Interviewer: We start with a nanobody against glucans biosynthesis protein G from Enterobacteriaceae.

Target: MRRITLTLCRPAVLPATSSNRNLIRQPDGTIAFIVDFTGAEMKKLPADTPVTAQASIGDNAEIVENTVRYNPVTKGWRMILRVKVKDPKKTTDMRAALVNTDQTLSETWSYQLPANE

Starting binder: QVQLVESGGGLVQAGGSLRLSCAASGSTYIPDYMGWYRQAPGKQRDFLAVIDIDGGTDYADSVKGRFTISRDNAKNTAYLQMNSLKVEDTAVYYCAADDYYYDYGFYWGQGTQVTVSS

Structure prediction before any mutation:
Amino acid sequence: MRRITLTLCRPAVLPATSSNRNLIRQPDGTIAFIVDFTGAEMKKLPADTPVTAQASIGDNAEIVENTVRYNPVTKGWRMILRVKVKDPKKTTDMRAALVNTDQTLSETWSYQLPANE
Amino acid sequence: QVQLVESGGGLVQAGGSLRLSCAASGSTYIPDYMGWYRQAPGKQRDFLAVIDIDGGTDYADSVKGRFTISRDNAKNTAYLQMNSLKVEDTAVYYCAADDYYYDYGFYWGQGTQVTVSS
């Protein structure tokens, strides 16, 4: 199991940092990215806040799952971003941030999946 | 999936110290996060501390400086060292952990009682 950690600058509105600790290859050939967002301001939000992820991905992949759930262990939110890579010999760029309707709640998580030779 | 067993609770005088342990079992891998919460009678369950697999920590403001979370990944166990205990720390203390691999869920122990007497 491969672990991926990202460190990003604090966002201007509600600072939440991301940690992508896990890249998990699924039996169906997709790749799941488990990204936990937490921070001092995010911890103040009620657990039932309707948090979602705004994610985008480059042309070399498709997003097949984009879900967010509350993480009671960290008092943050966990994004599950599952992607299907089209050409494994090319890199794949992706970005995501957590939002409540149109309010940005986190910094932008970004990641480039390296080509798999 | 992960099963969590807390231990180390009990009765202690104010100003005293106590160390809680949480052993995780029932999985072929260790949790990515382990954390401690507490619940006093009639109150909601409060976050206290969390530790990630690499030893990164975060604390609730109410316990920062008095409580220390640690973990021993070889024993699949997390610890909460509680110093300078106050009567208001009286609660049932719960361990929590994640399953980041299969169902991405979160799991709780059954709790251990900590009672701080004046």

How does it sit?

Designer: It has no reliably placed position on the target. All structures and binding effects here are computed estimates, not measurements. Numbering is sequential along each chain, not by antibody convention.

Interviewer: How does binding shift, if at all, with p.Val50Pro/p.Tyr100Leu?

Designer: It is predicted to shift upward, and both substitutions stay. A defined pose appears, with CDR2 Pro50 against target loop residues Val73 and Thr74, and CDR3 Leu100 against target Asn22, Ile24 and Ile34. Leucine plausibly suits those greasy isoleucines, but neither substitution is isolated.

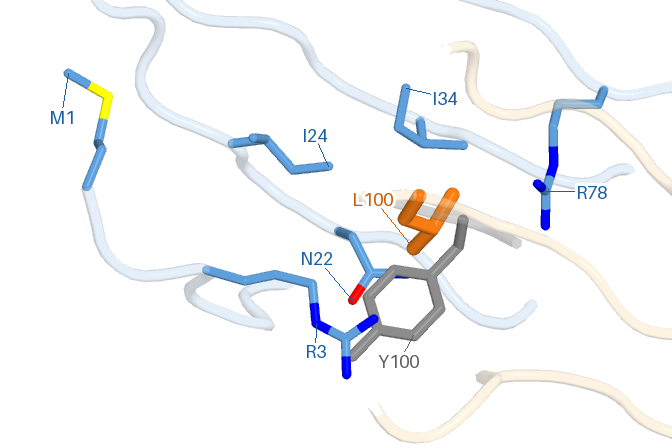
The p.Tyr100Leu substitution, old side chain gray and new orange, with target residues including Asn22, Ile24 and Ile34 in blue. Each close-up shows one of several predicted models, with close polar atoms joined by dashes; some don't hold up in repeat predictions, and the text doesn't count them.

Interviewer: Does p.Ile53Trp/p.Phe106Tyr make it a weaker binder?

Designer: Yes, weaker in prediction, so the pair is dropped. CDR2 Ile53 only grazes target Arg3, while CDR3 Phe106 rests on target Asn71, Pro72, Val73 and Arg78. The variant's placement is too uncertain to blame either change.

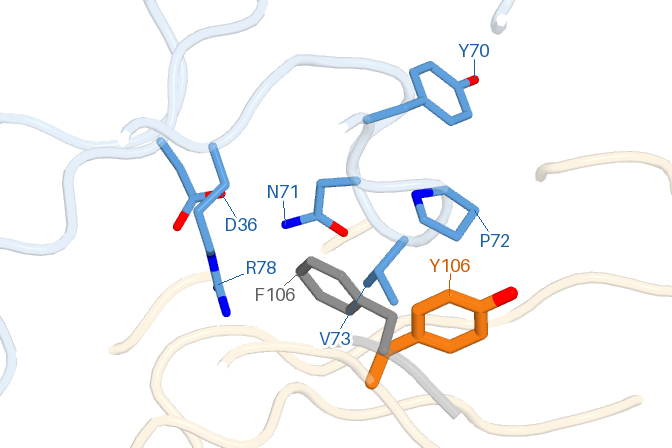
The p.Phe106Tyr substitution with target Asn71, Pro72, Val73 and Arg78.

Interviewer: Say whether p.Tyr33His/p.Ile53Glu/p.Phe106Tyr raises binding.

Designer: It does, as modelled, and all three carry forward. CDR1 His33 keeps tyrosine's contacts with target Asp36 and Thr74, but not Asn20 and Val73. Glu53 gains a salt bridge to target Arg21, and Tyr106 retains only target Pro72.

The pose shifts too. Binder Asp32 pairs with target Arg78, and framework Tyr37 meets target Pro72 and hydrogen-bonds to its backbone. Binder Phe47 and Pro50 leave target Val73, and Leu100 leaves target Ile24. The new charge pairs may outweigh the lost packing.

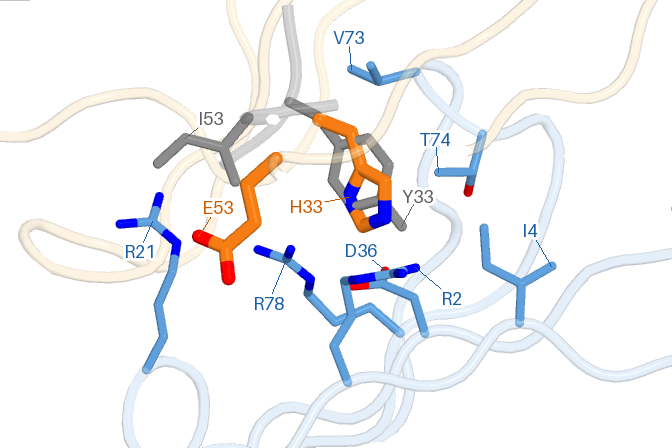
The p.Tyr33His/p.Ile53Glu substitutions with target Arg21, Asp36 and Thr74.

Interviewer: What is the impact of p.Glu53Trp/p.Tyr104Trp?

Designer: Predicted binding strength increases, making this the best design so far. Trp53 lies against target Arg21 without glutamate's salt bridge, but binder Asp32 now supplies one. In CDR3, Trp104 trades a hydrogen bond to target Gln26 for packing on Gln26 and Ala32, keeping target Ile34, Ile80 and its backbone bond to Arg78. The larger ring may cover this largely nonpolar strand surface better.

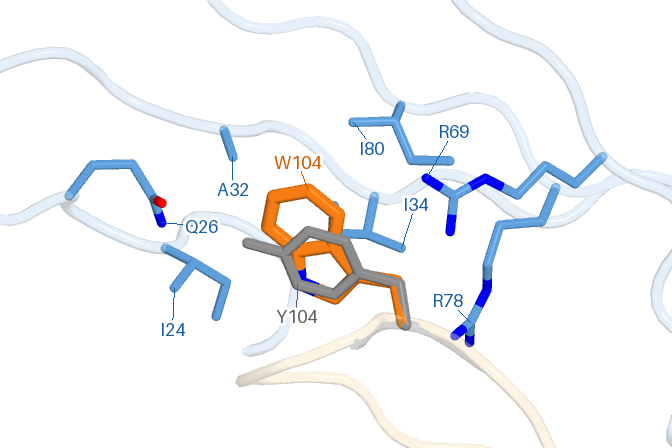
The p.Tyr104Trp substitution with target Gln26, Ala32, Ile34 and Ile80.

Interviewer: Which way does binding move with p.Pro31Met?

Designer: Sharply downward in the prediction, so proline stays. This CDR1 residue only brushes target Arg21, which doesn't explain why the variant loses its defined pose.

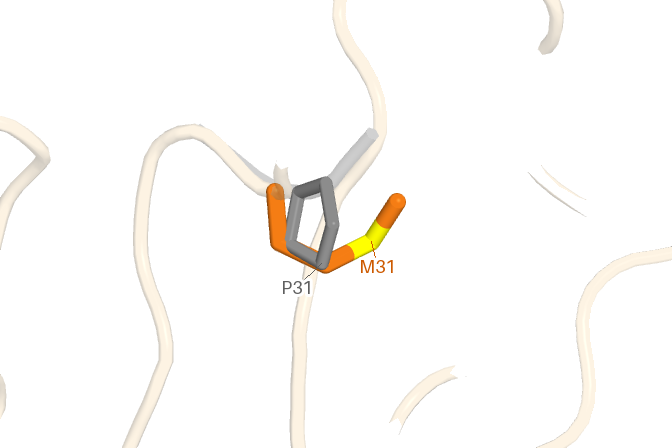
The p.Pro31Met variant laid onto the earlier pose, with no target residue close enough to draw.

Interviewer: Is the binder weaker with p.Tyr106Asn?

Designer: Yes, it is predicted to be far weaker, and tyrosine stays. The ring rests on target Pro72, whereas asparagine leaves the pose unresolved. A small polar amide probably cannot replace that aromatic face.

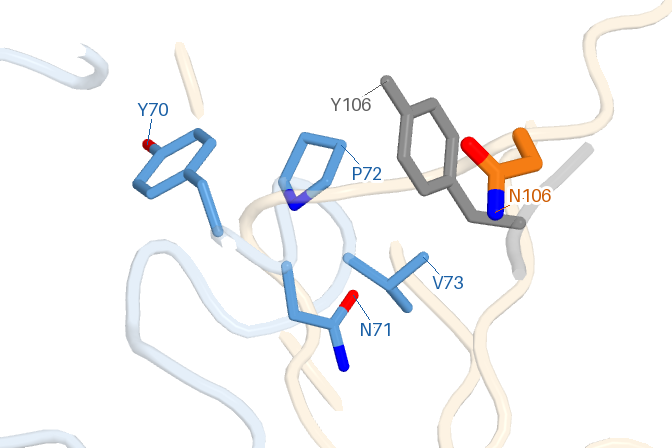
The p.Tyr106Asn variant laid onto the earlier pose, with target Tyr70 through Val73.

Interviewer: Does p.Asp99Trp raise binding?

Designer: No, it lowers computed binding and is dropped. Either residue at this CDR3 position bonds to target Arg78 through its backbone, so the contacts don't explain the decline.

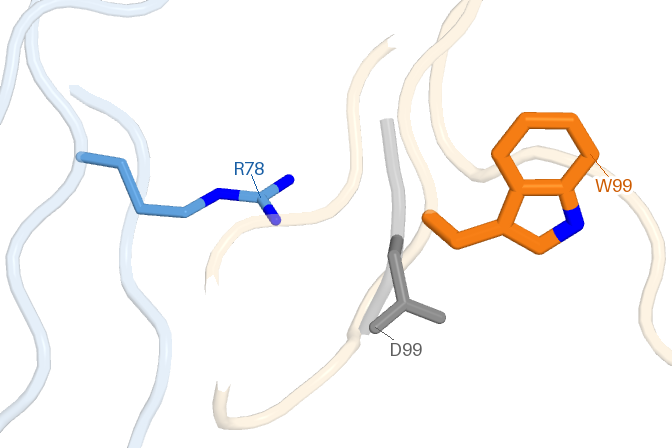
The p.Asp99Trp substitution with target Arg78.

Interviewer: Identify the impact of p.Asp32Val/p.Asp98Gln/p.Leu100Tyr.

Designer: Expected binding strength falls steeply, and none is kept. Beforehand, Asp32 pairs with target Arg21 and Arg78, CDR3 Asp98 pairs with target Arg78 and hydrogen-bonds to Asn71, and Leu100 touches target Arg21 and Ile34. Afterward, no clear pose remains. Both acids sit near the target's like-charged Asp36, but losing their salt bridges may cost more than easing that repulsion gains.

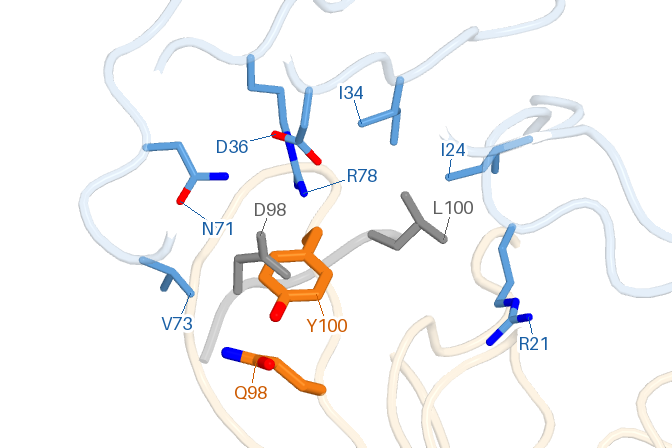
The p.Asp98Gln/p.Leu100Tyr substitutions with target Arg21, Ile34, Asn71 and Arg78.

Interviewer: How does binding shift with p.Gly35Leu/p.Trp53Tyr?

Designer: Far downward, as modelled, so both are discarded. CDR1 Gly35 skims target Val73 and Trp53 covers target Arg21, but the variant cannot be placed reliably. Leucine might crowd a spot where glycine fits, though the smaller ring could also matter.

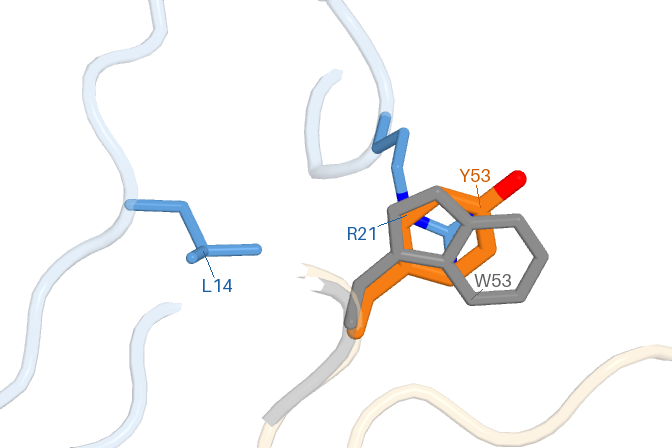
The p.Trp53Tyr substitution laid onto the earlier pose, with target Leu14 and Arg21.

Interviewer: Does p.Ile30Pro weaken the binder?

Designer: It is predicted to be stronger, in fact, and becomes the best design so far. Ile30 has no consistent target contact, and Pro30 only grazes target Arg21. Contacts explain little here, but proline may stiffen CDR1 in a useful shape.

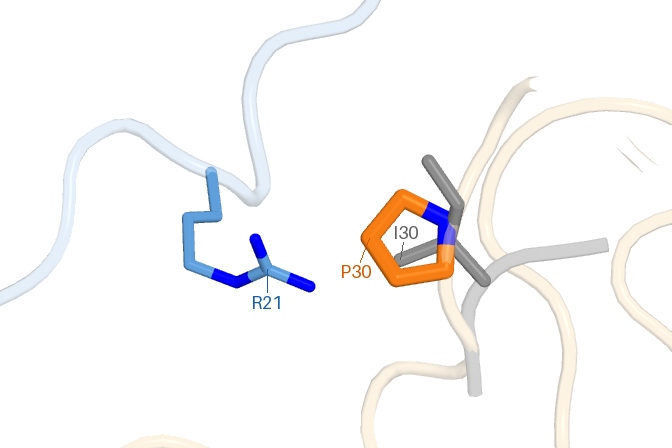
The p.Ile30Pro substitution with target Arg21.

Interviewer: Say whether p.Asp32Gly/p.Tyr101Leu raises binding.

Designer: It doesn't; predicted binding drops greatly, and neither stays. The pair removes Asp32's bridges to target Arg21 and Arg78 and the CDR3 ring on target Ile24, leaving the pose uncertain. Losing the acid is a plausible cause, though not an isolated one.

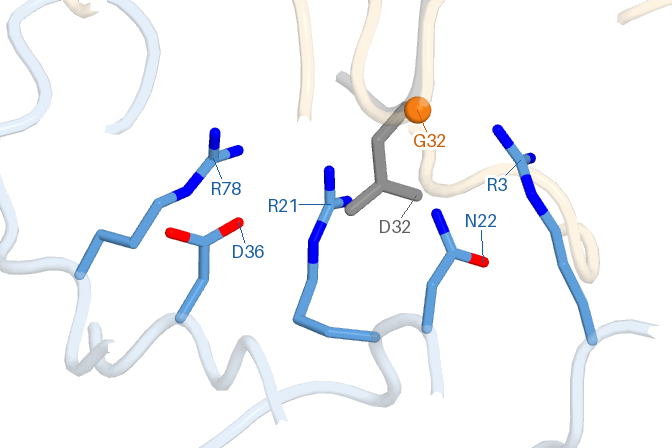
The p.Asp32Gly substitution with target Arg21, Asp36 and Arg78.

Interviewer: What does p.Tyr101Val/p.Trp104Tyr do to binding strength?

Designer: It decreases in the prediction, so we keep neither. The shorter Val101 loses target Ile24, and Tyr104 regains the hydrogen bond to target Gln26 but gives up Ala32. Binder Asp32 also loses its bridge to target Arg78. New hydrogen bonds from binder Tyr29 and Pro30 to target Arg21 apparently don't compensate.

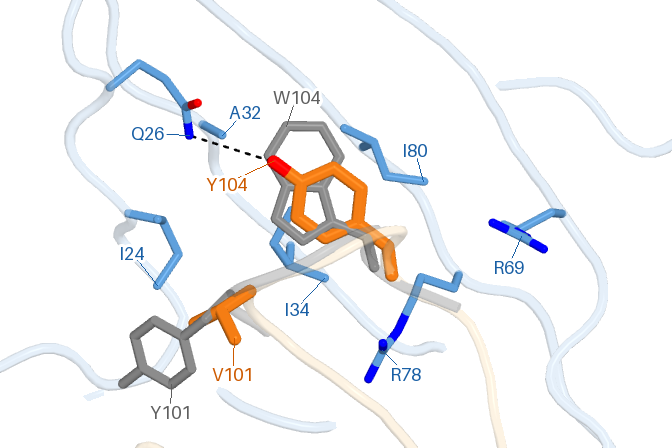
The p.Tyr101Val/p.Trp104Tyr substitutions with target Ile24, Gln26, Ala32 and Ile34.

Interviewer: Does binding move with p.Asp54Glu/p.Ala97Gln?

Designer: It moves far downward, as computed, and both are dropped. CDR2 Asp54 makes no lasting contact, and CDR3 Ala97 scarcely reaches target Val73. The variant has no dependable pose, which those contacts don't explain.

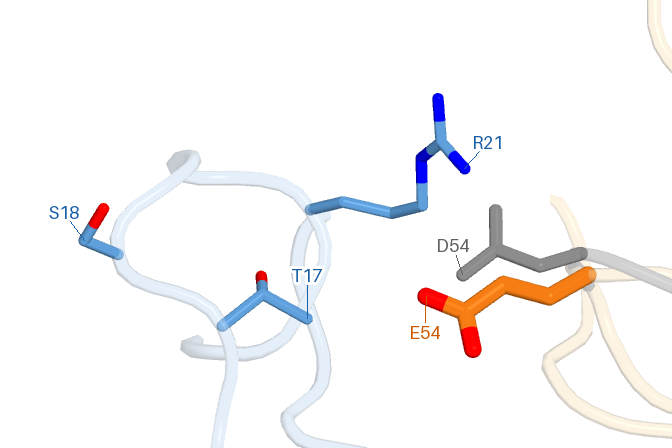
The p.Asp54Glu substitution with target Thr17, Ser18 and Arg21.

Interviewer: Is p.Pro31Leu/p.Trp53Glu/p.Trp104Tyr a weaker binder?

Designer: Yes, it is modelled as weaker, leaving the best design so far unchanged. Leu31 loses proline's light touch on target Arg21, Glu53 adds a salt bridge there, and Tyr104 hydrogen-bonds to target Gln26 but leaves Ala32. Binder Tyr101 also slips off target Ile24. The lost packing may outweigh the polar gains.

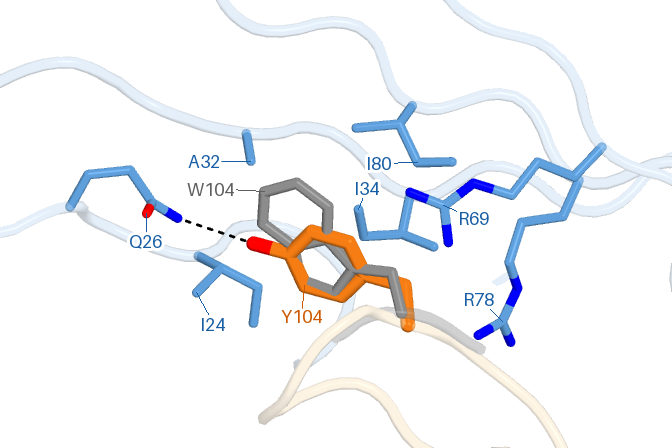
The p.Trp104Tyr substitution with target Gln26, Ala32, Ile34 and Ile80.

Interviewer: Does p.His33Tyr/p.Trp53Asp raise binding?

Designer: No, it lowers predicted binding severely and is set aside. His33 lies against target Asp36 and Thr74, and Trp53 against target Arg21, while the variant has no settled position. Aspartate may be too short to cover that arginine as glutamate and tryptophan do, but this round cannot separate the two changes.

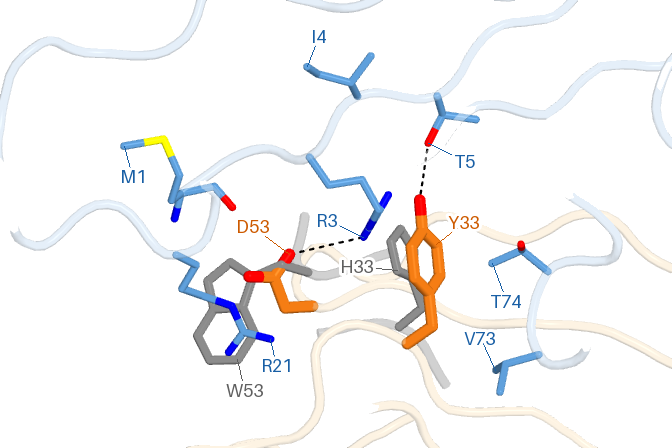
The p.His33Tyr/p.Trp53Asp substitutions with target Arg21, Val73 and Thr74.

Interviewer: Identify the impact of p.Gly105Arg/p.Tyr106Trp.

Designer: Computed binding strength decreases greatly, so neither stays. Gly105 only brushes target Arg69 and Arg78, whereas arginine puts a like charge beside Arg69. Trp106 extends from target Pro72 to Tyr70 and Asn71, but binder Tyr37 loses its packing on Pro72 and Trp104 its backbone bond to target Arg78. Repulsion and crowding may both contribute.

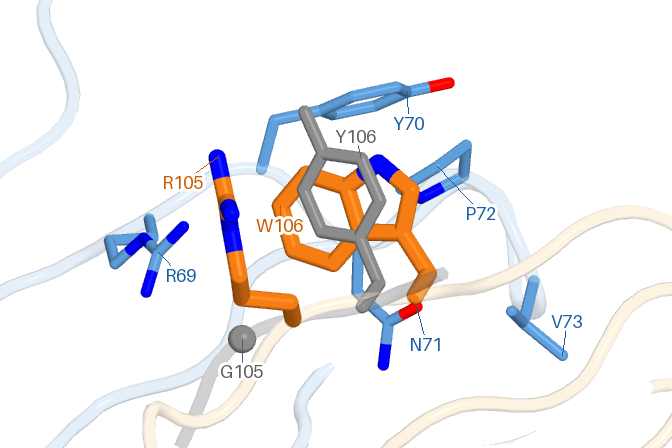
The p.Gly105Arg/p.Tyr106Trp substitutions with target Arg69 through Val73.

Interviewer: Which design is best overall?

Designer: The one from round ten, carrying p.Ile30Pro/p.Tyr33His/p.Val50Pro/p.Ile53Trp/p.Tyr100Leu/p.Tyr104Trp/p.Phe106Tyr. It is predicted to bind far better than the start, with a confidently modelled interface.

Final binder: QVQLVESGGGLVQAGGSLRLSCAASGSTYPPDHMGWYRQAPGKQRDFLAPIDWDGGTDYADSVKGRFTISRDNAKNTAYLQMNSLKVEDTAVYYCAADDLYYDWGYYWGQGTQVTVSS

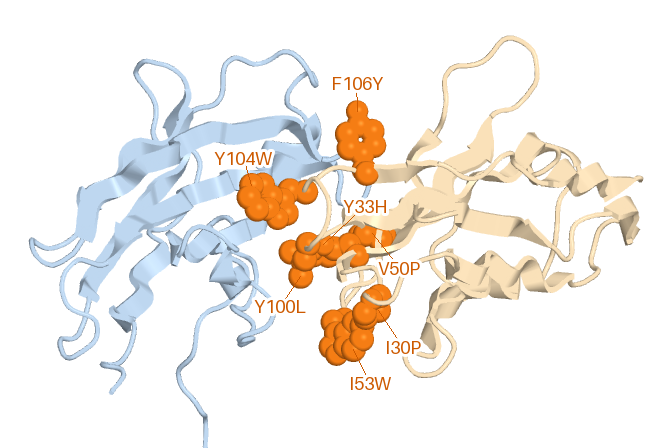
The whole final complex, target pale blue and binder pale orange, with side chains that differ from the start as orange spheres.

Interviewer: What does this target want from a binder?

Designer: The predictions favor acids at binder positions 32 and 98 for target Arg78, with Asp32 also reaching Arg21. They favor nonpolar cover from binder Leu100, Tyr101 and Trp104 over the target's Ile24, Ala32, Ile34 and Ile80, alongside CDR3 backbone bonds to target Arg69 and Arg78. Binder rings supply much of the rest: Tyr37, Tyr106 and Trp108 around target Pro72, His33 and Phe47 on target Thr74, and Trp53 on target Arg21. Binder Asp52 and Asp58 add salt bridges to target Arg10 and Lys43.

Single substitutions support keeping binder Pro30, Pro31, Asp99 and a ring at 106. Less certainly, because those changes come in groups, the predictions argue against neutralizing the paired acids, enlarging binder Gly35 or Ala97, or placing a positive charge beside target Arg69.